# Side-chain requirements for a minibinder against a CobE/GbiG domain

The binder covers a surface of helices, strands and loops on a CobE/GbiG C-terminal domain-containing protein from Alphaproteobacteria. Part of this surface is a helix bearing leucine, phenylalanine and lysine side chains. Beside it lies a largely nonpolar patch of strand and loop residues, edged by positive charges.

Target sequence: MIAGIGFKSTVTITSFNELFESYIKRYSAFTVATSKEKAINAVFLKFVSTNHLKLVQIEEDAIYNIITPTVSHLSKKFKNVGSFCEAAALAAGGSASKIICERKISSDRLATIAIAETDGD

Starting minibinder, 81 residues: SRLARRVVLEGMKFLEKNAGKDEYDLIDKVFLMAVYNGVAIADFNTEFTRLAKKRKFSPKTQKIVDALILELDLAEINSFN

Predicted complex (target, then binder):
């Protein structure tokens, strides 16, 4: 199980803790994926460290190439990204992975999560 | 910024006048008002959300306003800057 995570630069630890309790624990998705660029955010790195999560960093160009079950209209049309968190989860999970929890957004609207099921070696 | 506020107010007026039309077309046009005026998406989102809390819209307009707020949040989340 892989949790793909996207967020604004203004994200807080409260934003991430909500997603941890509501989705990461529920799906046992203790491998988290985000872009290389987002993975330098201090709040995100603290969240990962505190909860002993495994981090997978995804190249930006890998995000653009992935078809996702949900598509944000403006994001796809003007940023060429249908759903960042779904794309990050699928990129980390590989070609046999699939989304089992479609994009969710934190109540403060600062962070998103999606869960991918891997091939289950 | 004062420019972001002006563009947001113009966008809201546009939505009120056109609330019966295609939702995605209206969302695109309001977003393009920000782009053409050089307003960064984070600034536009902040001002749009702030002013939307202060205004009352008809049910049709409110639906489009809520959809646009979500689209702006997701576009910002998907931005690397």
């Amino acid at each position: 199980m892989i949790a793909g995570i996207g967020f604004k630069s203004t994200v807080t630890i409260t934003s991430f803790n909500e997603l941890f309790e509501s989705y990461i624990k529920r799906y046992s998705a203790f491998t988290v994926a985000t872009s290389k660029e987002k993975a330098i955010n201090a709040v995100f790195l603290k969240f990962v460290s505190t909860n002993h999560l495994k981090l997978v960093q995804i190249e930006e160009d890998a995000i653009y190439n992935i078809i996702t079950p949900t598509v944000s209209h403006l994001s796809k049309k003007f940023k060429n990204v249908g759903s960042f968190c779904e794309a990050a989860a699928l990129a980390a999970g590989g070609s046999a992975s699939k989304i089992i929890c479609e994009r969710k957004i934190s109540s403060d609207r600062l962070a998103t999560i999606a869960i991918a099921e891997t091939d289950g070696d | 910024s004062r420019l972001a506020r002006r563009v947001v107010l113009e966008g809201m007026k546009f939505l009120e006048k056109n609330a019966g039309k295609d939702e995605y077309d209206l969302i695109d046009k309001v977003f393009l008002m920000a782009v053409y005026n050089g307003v960064a998406i984070a600034d536009f989102n902040t001002e749009f959300t702030r002013l939307a809390k202060k205004r009352k819209f008809s049910p049709k307009t409110q639906k489009i306003v809520d959809a646009l707020i979500l689209e702006l949040d997701l576009a910002e989340i998907n931005s690397f800057n």

Helix 2 of the binder rests against target His73, Leu74, Lys77 and Phe78, while helix 4 and the tail after it reach across the strands and loops. All structures described here, like every gain, loss or absence of effect, are computed rather than measured. Each mutant is made from the baseline, the best design up to that point, and compared with it.

## 1. Position 23

The first mutant has proline in place of Glu23, a helix 2 residue with no lasting target contact. Should it be adopted, the target is predicted to be held about equally tightly. Proline also stays clear of the target, which probably explains the indifference. The starting design remains the baseline.

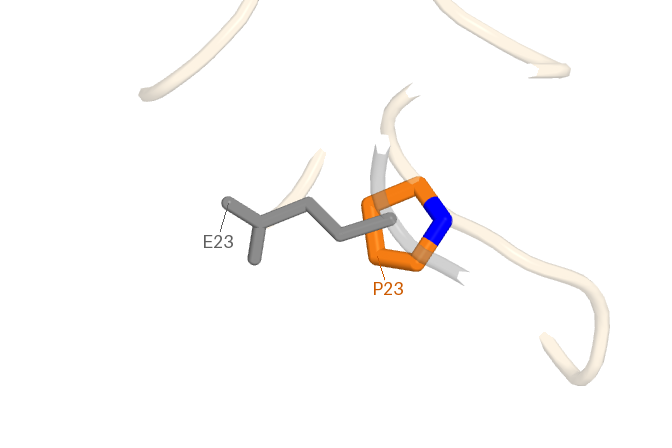
Proline in place of binder Glu23, with the old side chain gray and the new one orange; target residues, blue in close-ups, are too distant to appear. Here and below, any dashes link polar atoms that lie close in one sampled model; a bond that most other predictions lack is treated as absent in the text.

## 2. Positions 71 and 74

Helix 4 receives lysine in place of Glu71, which hydrogen-bonds to the backbone of target His73 and Leu74, and tryptophan in place of binder Leu74, which touches target Ser72 and Arg103. Once these mutations are made, the modelled interaction is severely undermined, and both are discarded. No reliable binding position emerges. Either charge reversal or added bulk could be responsible.

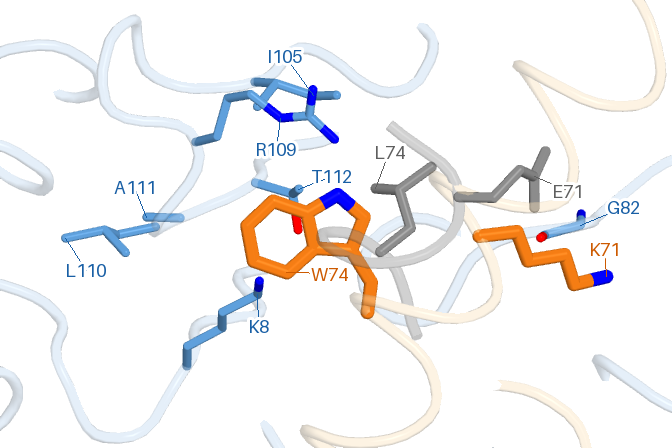
Lysine and tryptophan in place of binder Glu71 and Leu74, with target Lys8, Ile105 and Arg109.

## 3. Position 28

This mutant has asparagine in place of Asp28, which hydrogen-bonds to target His73, forms a salt bridge with target Lys77 and touches target Phe78. Our model suggests that the mutation hinders recognition, so aspartate stays. Asparagine merely rests against the lysine. Since the two side chains are similar in size, the missing charge is the likely cause.

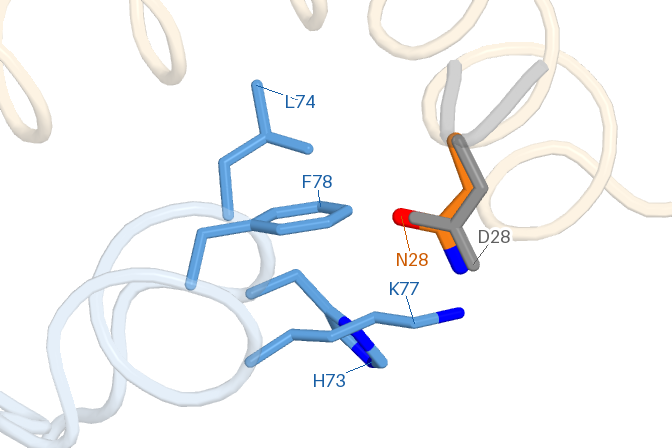
Asparagine in place of binder Asp28, with target His73, Lys77 and Phe78.

## 4. Positions 12 and 67

Phenylalanine in place of Met12 (helix 1) accompanies leucine in place of Ala67 (helix 4). Neither original residue steadily contacts the target. Benchmarked against the baseline, the mutant ranks higher for predicted binding, and both mutations are carried forward. The new residues also lie outside the interface, although binder Ile77 now reaches target Ile105. Better packing within the binder is possible, but the contacts offer no direct explanation.

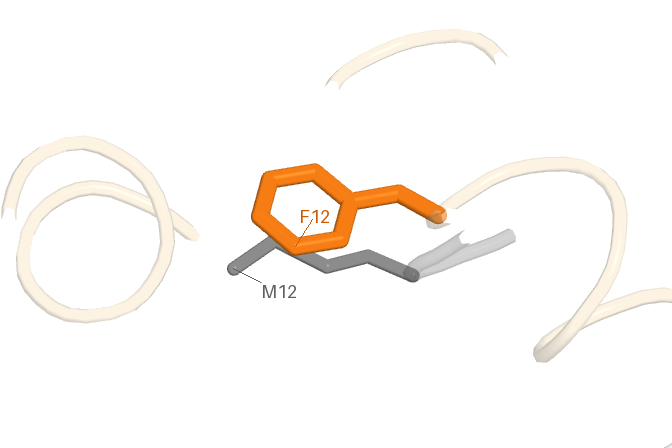
Phenylalanine in place of binder Met12, with no target residue near enough to draw.

## 5. Positions 42 and 75

Here the binder takes proline in place of Ala42, off the interface in helix 3, and glutamate in place of Ala75, which grazes target Leu74 and Ser75 from helix 4. Relative to the baseline, computed binding persists essentially unchanged, and neither is kept. Glutamate meets target Leu74 and forms a salt bridge with target Lys79, a gain perhaps offset by the cost of stripping water from the charges, or by the proline.

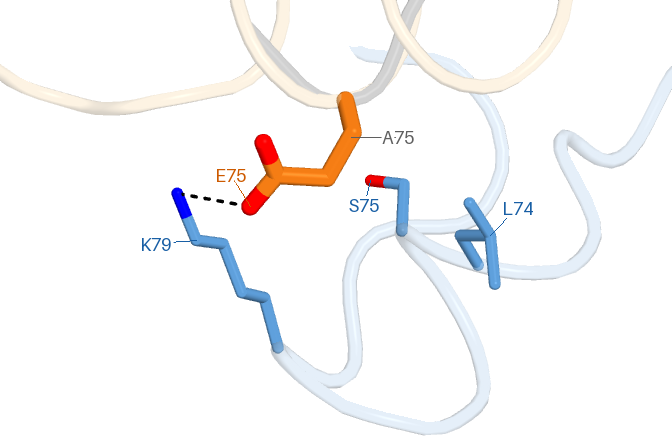
Glutamate in place of binder Ala75, with target Leu74, Ser75 and Lys79.

## 6. Positions 73 and 78

In helix 4, Asp73 forms salt bridges with target Lys8 and Arg109, while Asn78 hydrogen-bonds to target Ser75 and the backbone of target Phe84. Consider glutamate in place of Asp73 with histidine in place of Asn78, a pair predicted to worsen binding greatly. Both are dropped. The salt bridges survive, but the backbone bond disappears, and binder Ile77 and Phe80 lose some packing. One or both larger side chains may unsettle this segment.

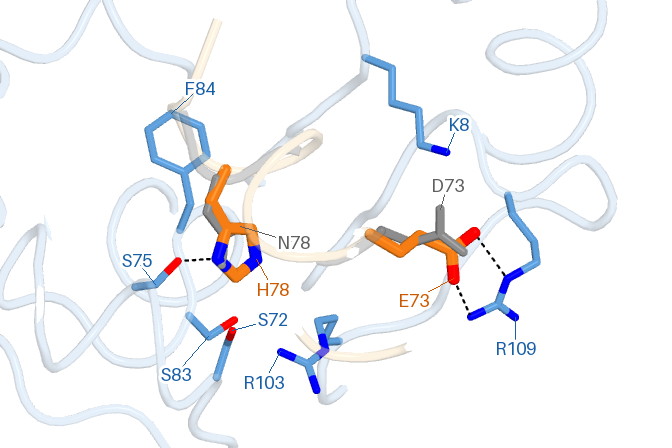
Glutamate and histidine in place of binder Asp73 and Asn78, with target Lys8, Ser75, Phe84 and Arg109.

## 7. Position 31

Helix 2 receives methionine in place of Phe31, which lies against target Leu74 and Phe78. With this mutation, the target is expected to be held more tightly, and the mutant becomes the baseline. Methionine keeps both partners, while binder Val35, Ile41 and Ala75 settle against target Phe78, Lys79 and Ser75, respectively. A flexible nonpolar chain may let these residues approach more closely.

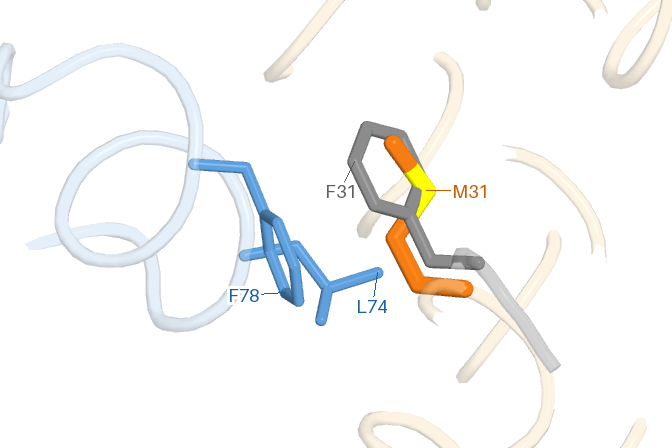
Methionine in place of binder Phe31, with target Leu74 and Phe78.

## 8. Positions 71 and 80

Phenylalanine in place of Glu71 is combined with lysine in place of Phe80. The glutamate bonds to the target backbone, and Phe80, in the binder's tail, sits among target residues including Glu60, Ile63, Tyr64 and Phe84. Once both are introduced, the predicted interaction is greatly weakened, and the baseline stands. The binder shifts and the backbone bonds vanish, while the lysine trades packing for a salt bridge to target Glu60. Either loss could account for the decline.

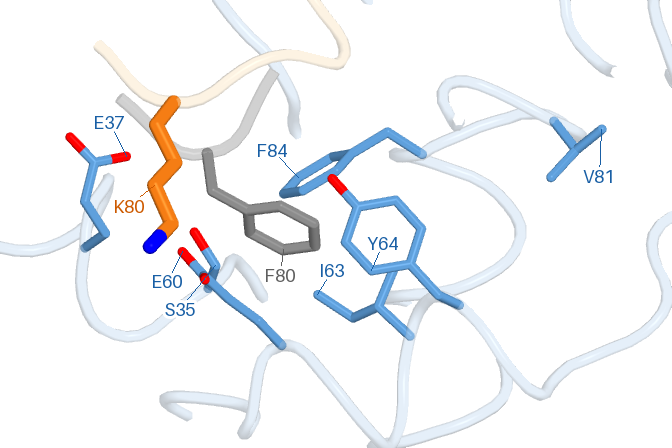
Lysine in place of binder Phe80, with target Glu60, Ile63, Tyr64 and Phe84.

## 9. Position 77

The next mutation is proline in place of Ile77, whose side chain nestles among target Gly6, Phe7, Lys8, Ile105 and Leu110 to Thr112, and whose backbone bonds to target Lys38. Our model suggests that proline severely hinders recognition, and it is rejected. The binder can no longer be placed with confidence. Proline probably both fills the patch poorly and distorts helix 4.

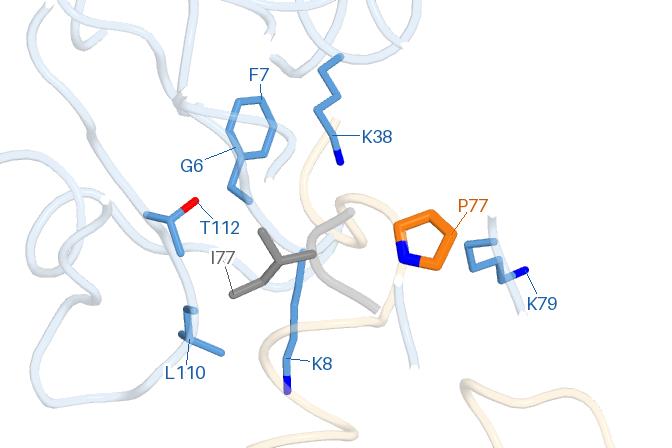
Proline in place of binder Ile77, overlaid on the earlier pose, with target Phe7, Lys38 and Leu110.

## 10. Position 78

This mutant has aspartate in place of Asn78, the hydrogen-bond partner of target Ser75 and Phe84. Set against the baseline, it ranks higher for predicted binding and replaces it. Both bonds persist, binder Leu72 and Ala75 now lean on target Leu74, and the backbone of binder Leu74 bonds to target Ser75. A carboxylate plausibly accepts stronger hydrogen bonds without needing more room.

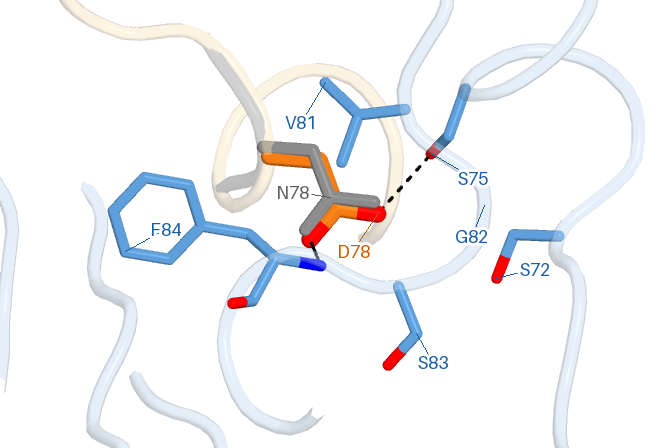
Aspartate in place of binder Asn78, with target Ser72, Ser75 and Phe84.

## 11. Position 72

Helix 4 takes valine in place of Leu72, which now touches target Leu74. Relative to the baseline, modelled binding deteriorates, so leucine is retained. Valine scarcely reaches that partner, and its shorter length and lower helix propensity may both contribute.

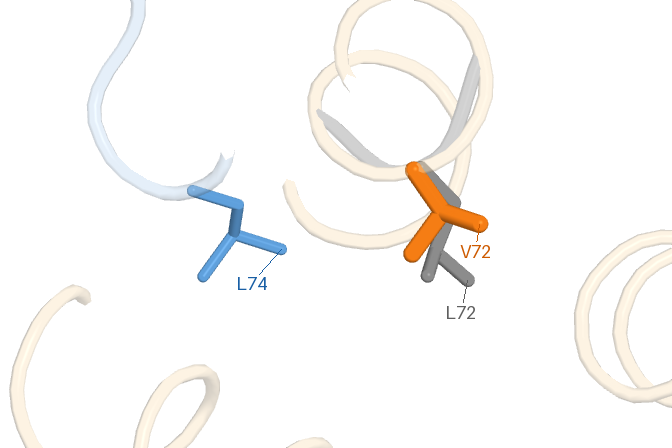
Valine in place of binder Leu72, with target Leu74.

## 12. Positions 31 and 80

Binder Met31 touches target Leu74 and Phe78, and binder Phe80 occupies the patch around target Ile63 and Phe84. Consider phenylalanine in place of Met31 with isoleucine in place of Phe80, which together leave predicted binding about the same. Neither is adopted. Binder Val35, Ile41 and Leu72 lose their contacts, while isoleucine covers much of the same patch. Another nonpolar residue thus seems tolerable at position 80, though the two effects cannot be separated.

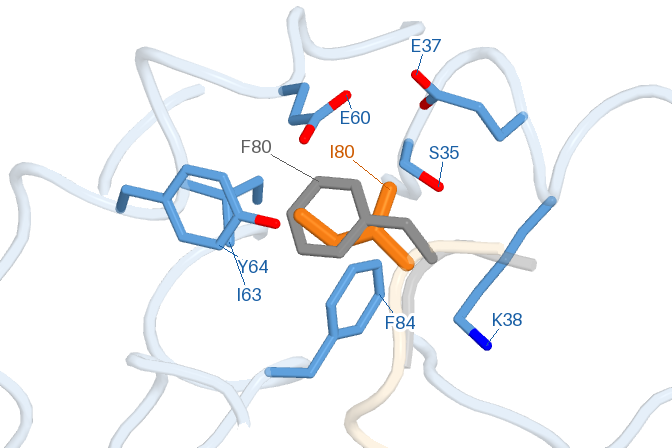
Isoleucine in place of binder Phe80, with target Glu60, Ile63, Tyr64 and Phe84.

## 13. Positions 31 and 75

Phenylalanine in place of Met31 is now paired with tyrosine in place of Ala75. Both outgoing residues touch target Leu74. Should the pair be adopted, the target is predicted to be held more tightly, and both enter the baseline. Tyrosine spans target Leu74, Ser75 and Lys79, bonding to the last through its own backbone, and binder Asp78 gains a bond to target Ser72. These contacts point toward the tyrosine, although this mutant does not isolate it.

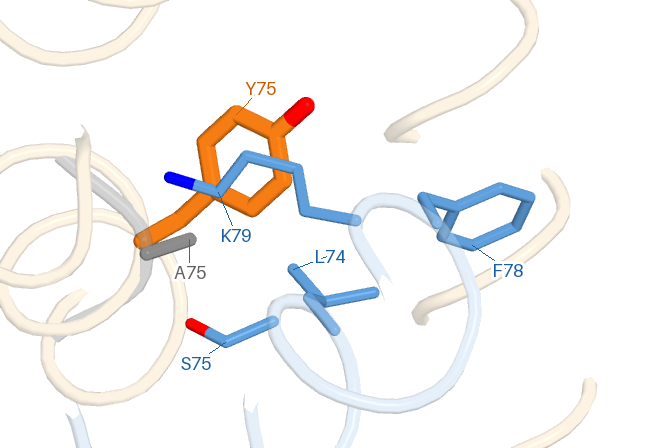
Tyrosine in place of binder Ala75, with target Leu74, Ser75, Phe78 and Lys79.

## 14. Positions 24 and 78

The binder receives asparagine in place of Tyr24, which touches target His73 from helix 2, and glutamine in place of Asp78, which bonds to target Ser72, Ser75, Lys79 and Phe84. Once these are made, the computed interaction is badly undermined, and neither is kept. Asparagine still touches the histidine, but glutamine retains only the bond to target Ser75. A longer, neutral chain may fit this polar site poorly, though losing the tyrosine ring could also matter.

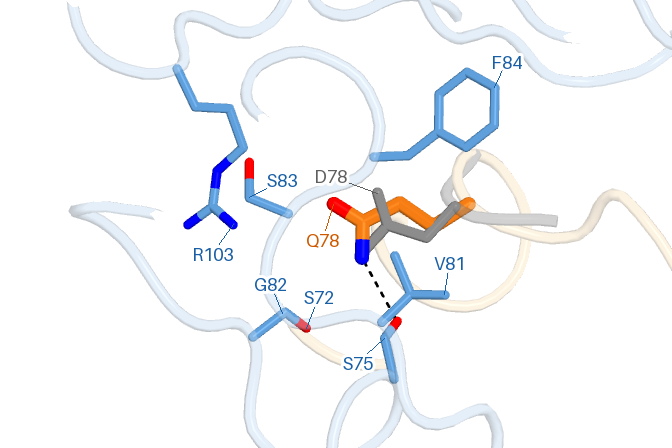
Glutamine in place of binder Asp78, with target Ser72, Ser75, Ser83 and Phe84.

## 15. Positions 79 and 80

The tail takes glutamate in place of Ser79 and glutamine in place of Phe80. Both originals bond through their backbones to target Lys38, and the ring fills the patch around target Tyr64. Our model suggests that the pair hinders recognition, so the baseline holds. Glutamate forms a salt bridge with target Lys79, but glutamine loses the backbone bonds of position 80 and its contact with target Tyr64 and Val81. The losses apparently outweigh the new charge pair.

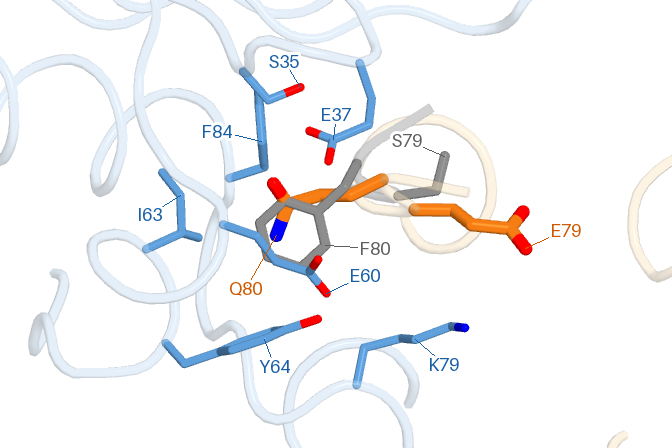
Glutamate and glutamine in place of binder Ser79 and Phe80, with target Ile63, Tyr64, Lys79 and Phe84.

## 16. Position 75

This mutant has glutamine in place of Tyr75, which lies across target Leu74, Ser75 and Lys79. Benchmarked against the baseline, it ranks far lower for predicted binding and is set aside. Glutamine touches only the leucine, and binder Phe80 and Asn81 lose their backbone bonds to the target. The ring therefore seems both to cover the target helix and to steady the tail.

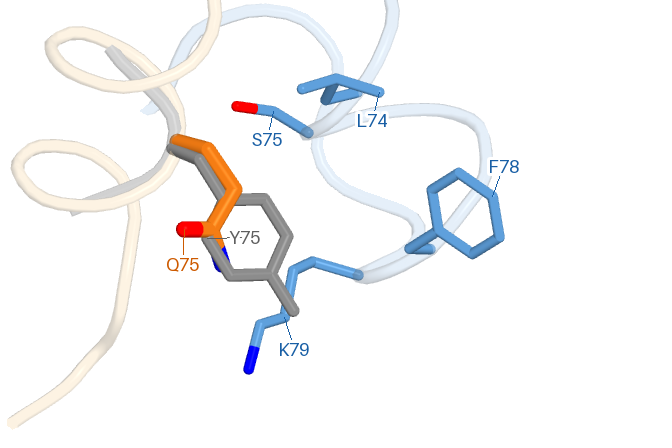
Glutamine in place of binder Tyr75, with target Leu74, Ser75 and Lys79.

## 17. Position 74

Next comes glutamate in place of binder Leu74, which rests on target Ser72 and Arg103. Relative to the baseline, expected binding deteriorates, and leucine stays. Glutamate keeps both contacts and adds a salt bridge to the arginine, but binder Asp78 loses its bond to target Ser72. Another acid so near the aspartate may disturb its bonding.

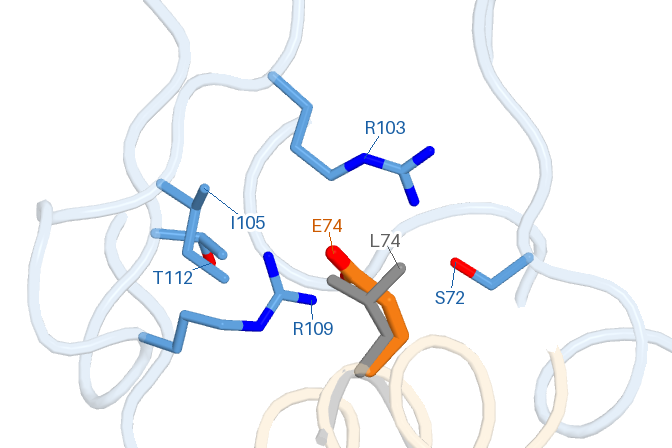
Glutamate in place of binder Leu74, with target Ser72 and Arg103.

## 18. Position 31

Binder Phe31 contacts target Leu74 and Phe78. Consider asparagine in place of Phe31, which is predicted to worsen binding and is not retained. Asparagine reaches both partners, but binder Ile27 parts from target Leu74 and binder Asp28 from target Phe78. A small polar amide is probably a poor match for this nonpolar pair.

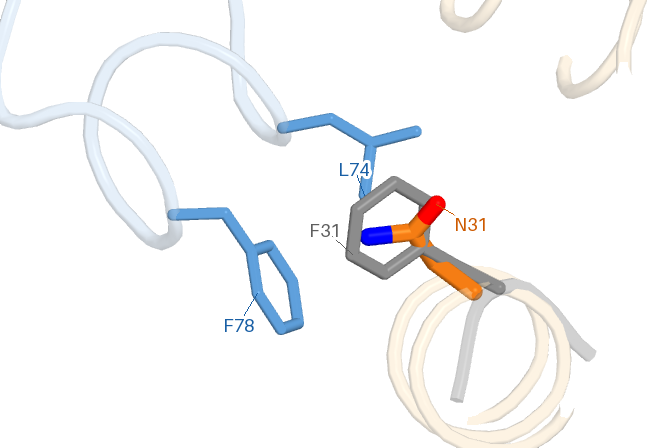
Asparagine in place of binder Phe31, with target Leu74 and Phe78.

## 19. Position 31

This mutant has serine in place of Phe31, the same ring that covers target Leu74 and Phe78. Should it be adopted, the target is predicted to be held far more weakly, so phenylalanine remains. Serine reaches only the leucine, and binder Tyr75 loses its backbone bond to target Lys79. Being polar and smaller still than asparagine, serine likely leaves more of the patch uncovered.

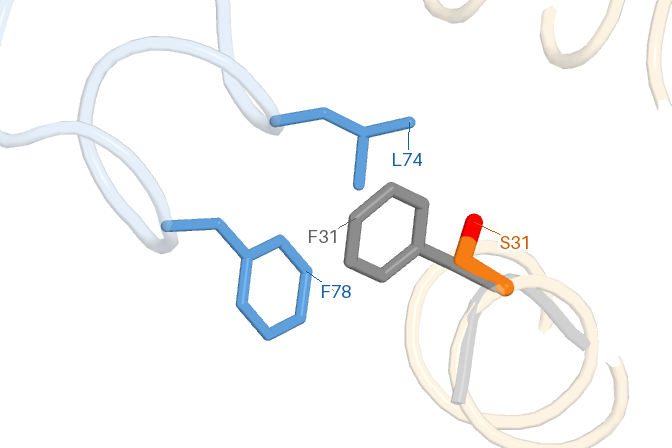
Serine in place of binder Phe31, with target Leu74 and Phe78.

## The final design and what the target favors

Mutant 13 is the best overall, with a confidently modelled interface and far better predicted binding than the starting design. It carries phenylalanine in place of Met12, leucine in place of Ala67, tyrosine in place of Ala75 and aspartate in place of Asn78.

Final sequence: SRLARRVVLEGFKFLEKNAGKDEYDLIDKVFLMAVYNGVAIADFNTEFTRLAKKRKFSPKTQKIVDLLILELDLYEIDSFN

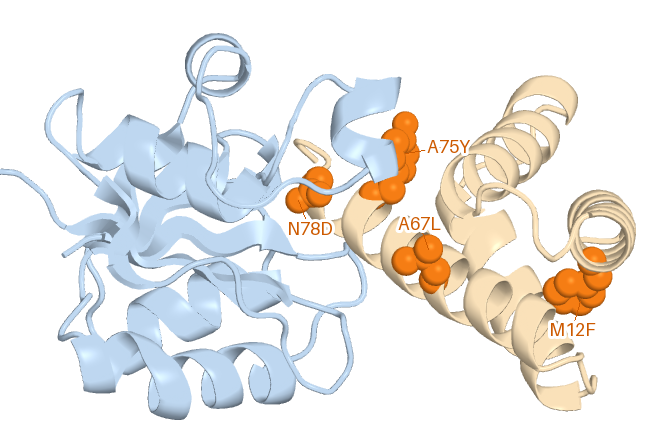
The final complex, with the target pale blue, the binder pale orange and side chains that differ from the start as orange spheres.

The predictions favor an interface carried by the end of helix 4 and the tail, supported by helix 2. In helix 4 they favor an aromatic ring at position 75, a short acid at 78 facing the target's serines, and leucines at 72 and 74. Isoleucine at 77 fills the nonpolar strand patch, though it is compared only with proline. Paired mutations suggest, less firmly, keeping glutamate at 71 and a large nonpolar residue at 80. In helix 2, the preference is for aspartate at 28, opposite target Lys77, and methionine or phenylalanine at 31.

The predictions disfavor proline at binder position 77, small polar residues at 31 and probably larger side chains at 78. They also give little reason to pursue additional salt bridges, since no mutant that adds one, at binder position 74, 75, 79 or 80, improves on its baseline.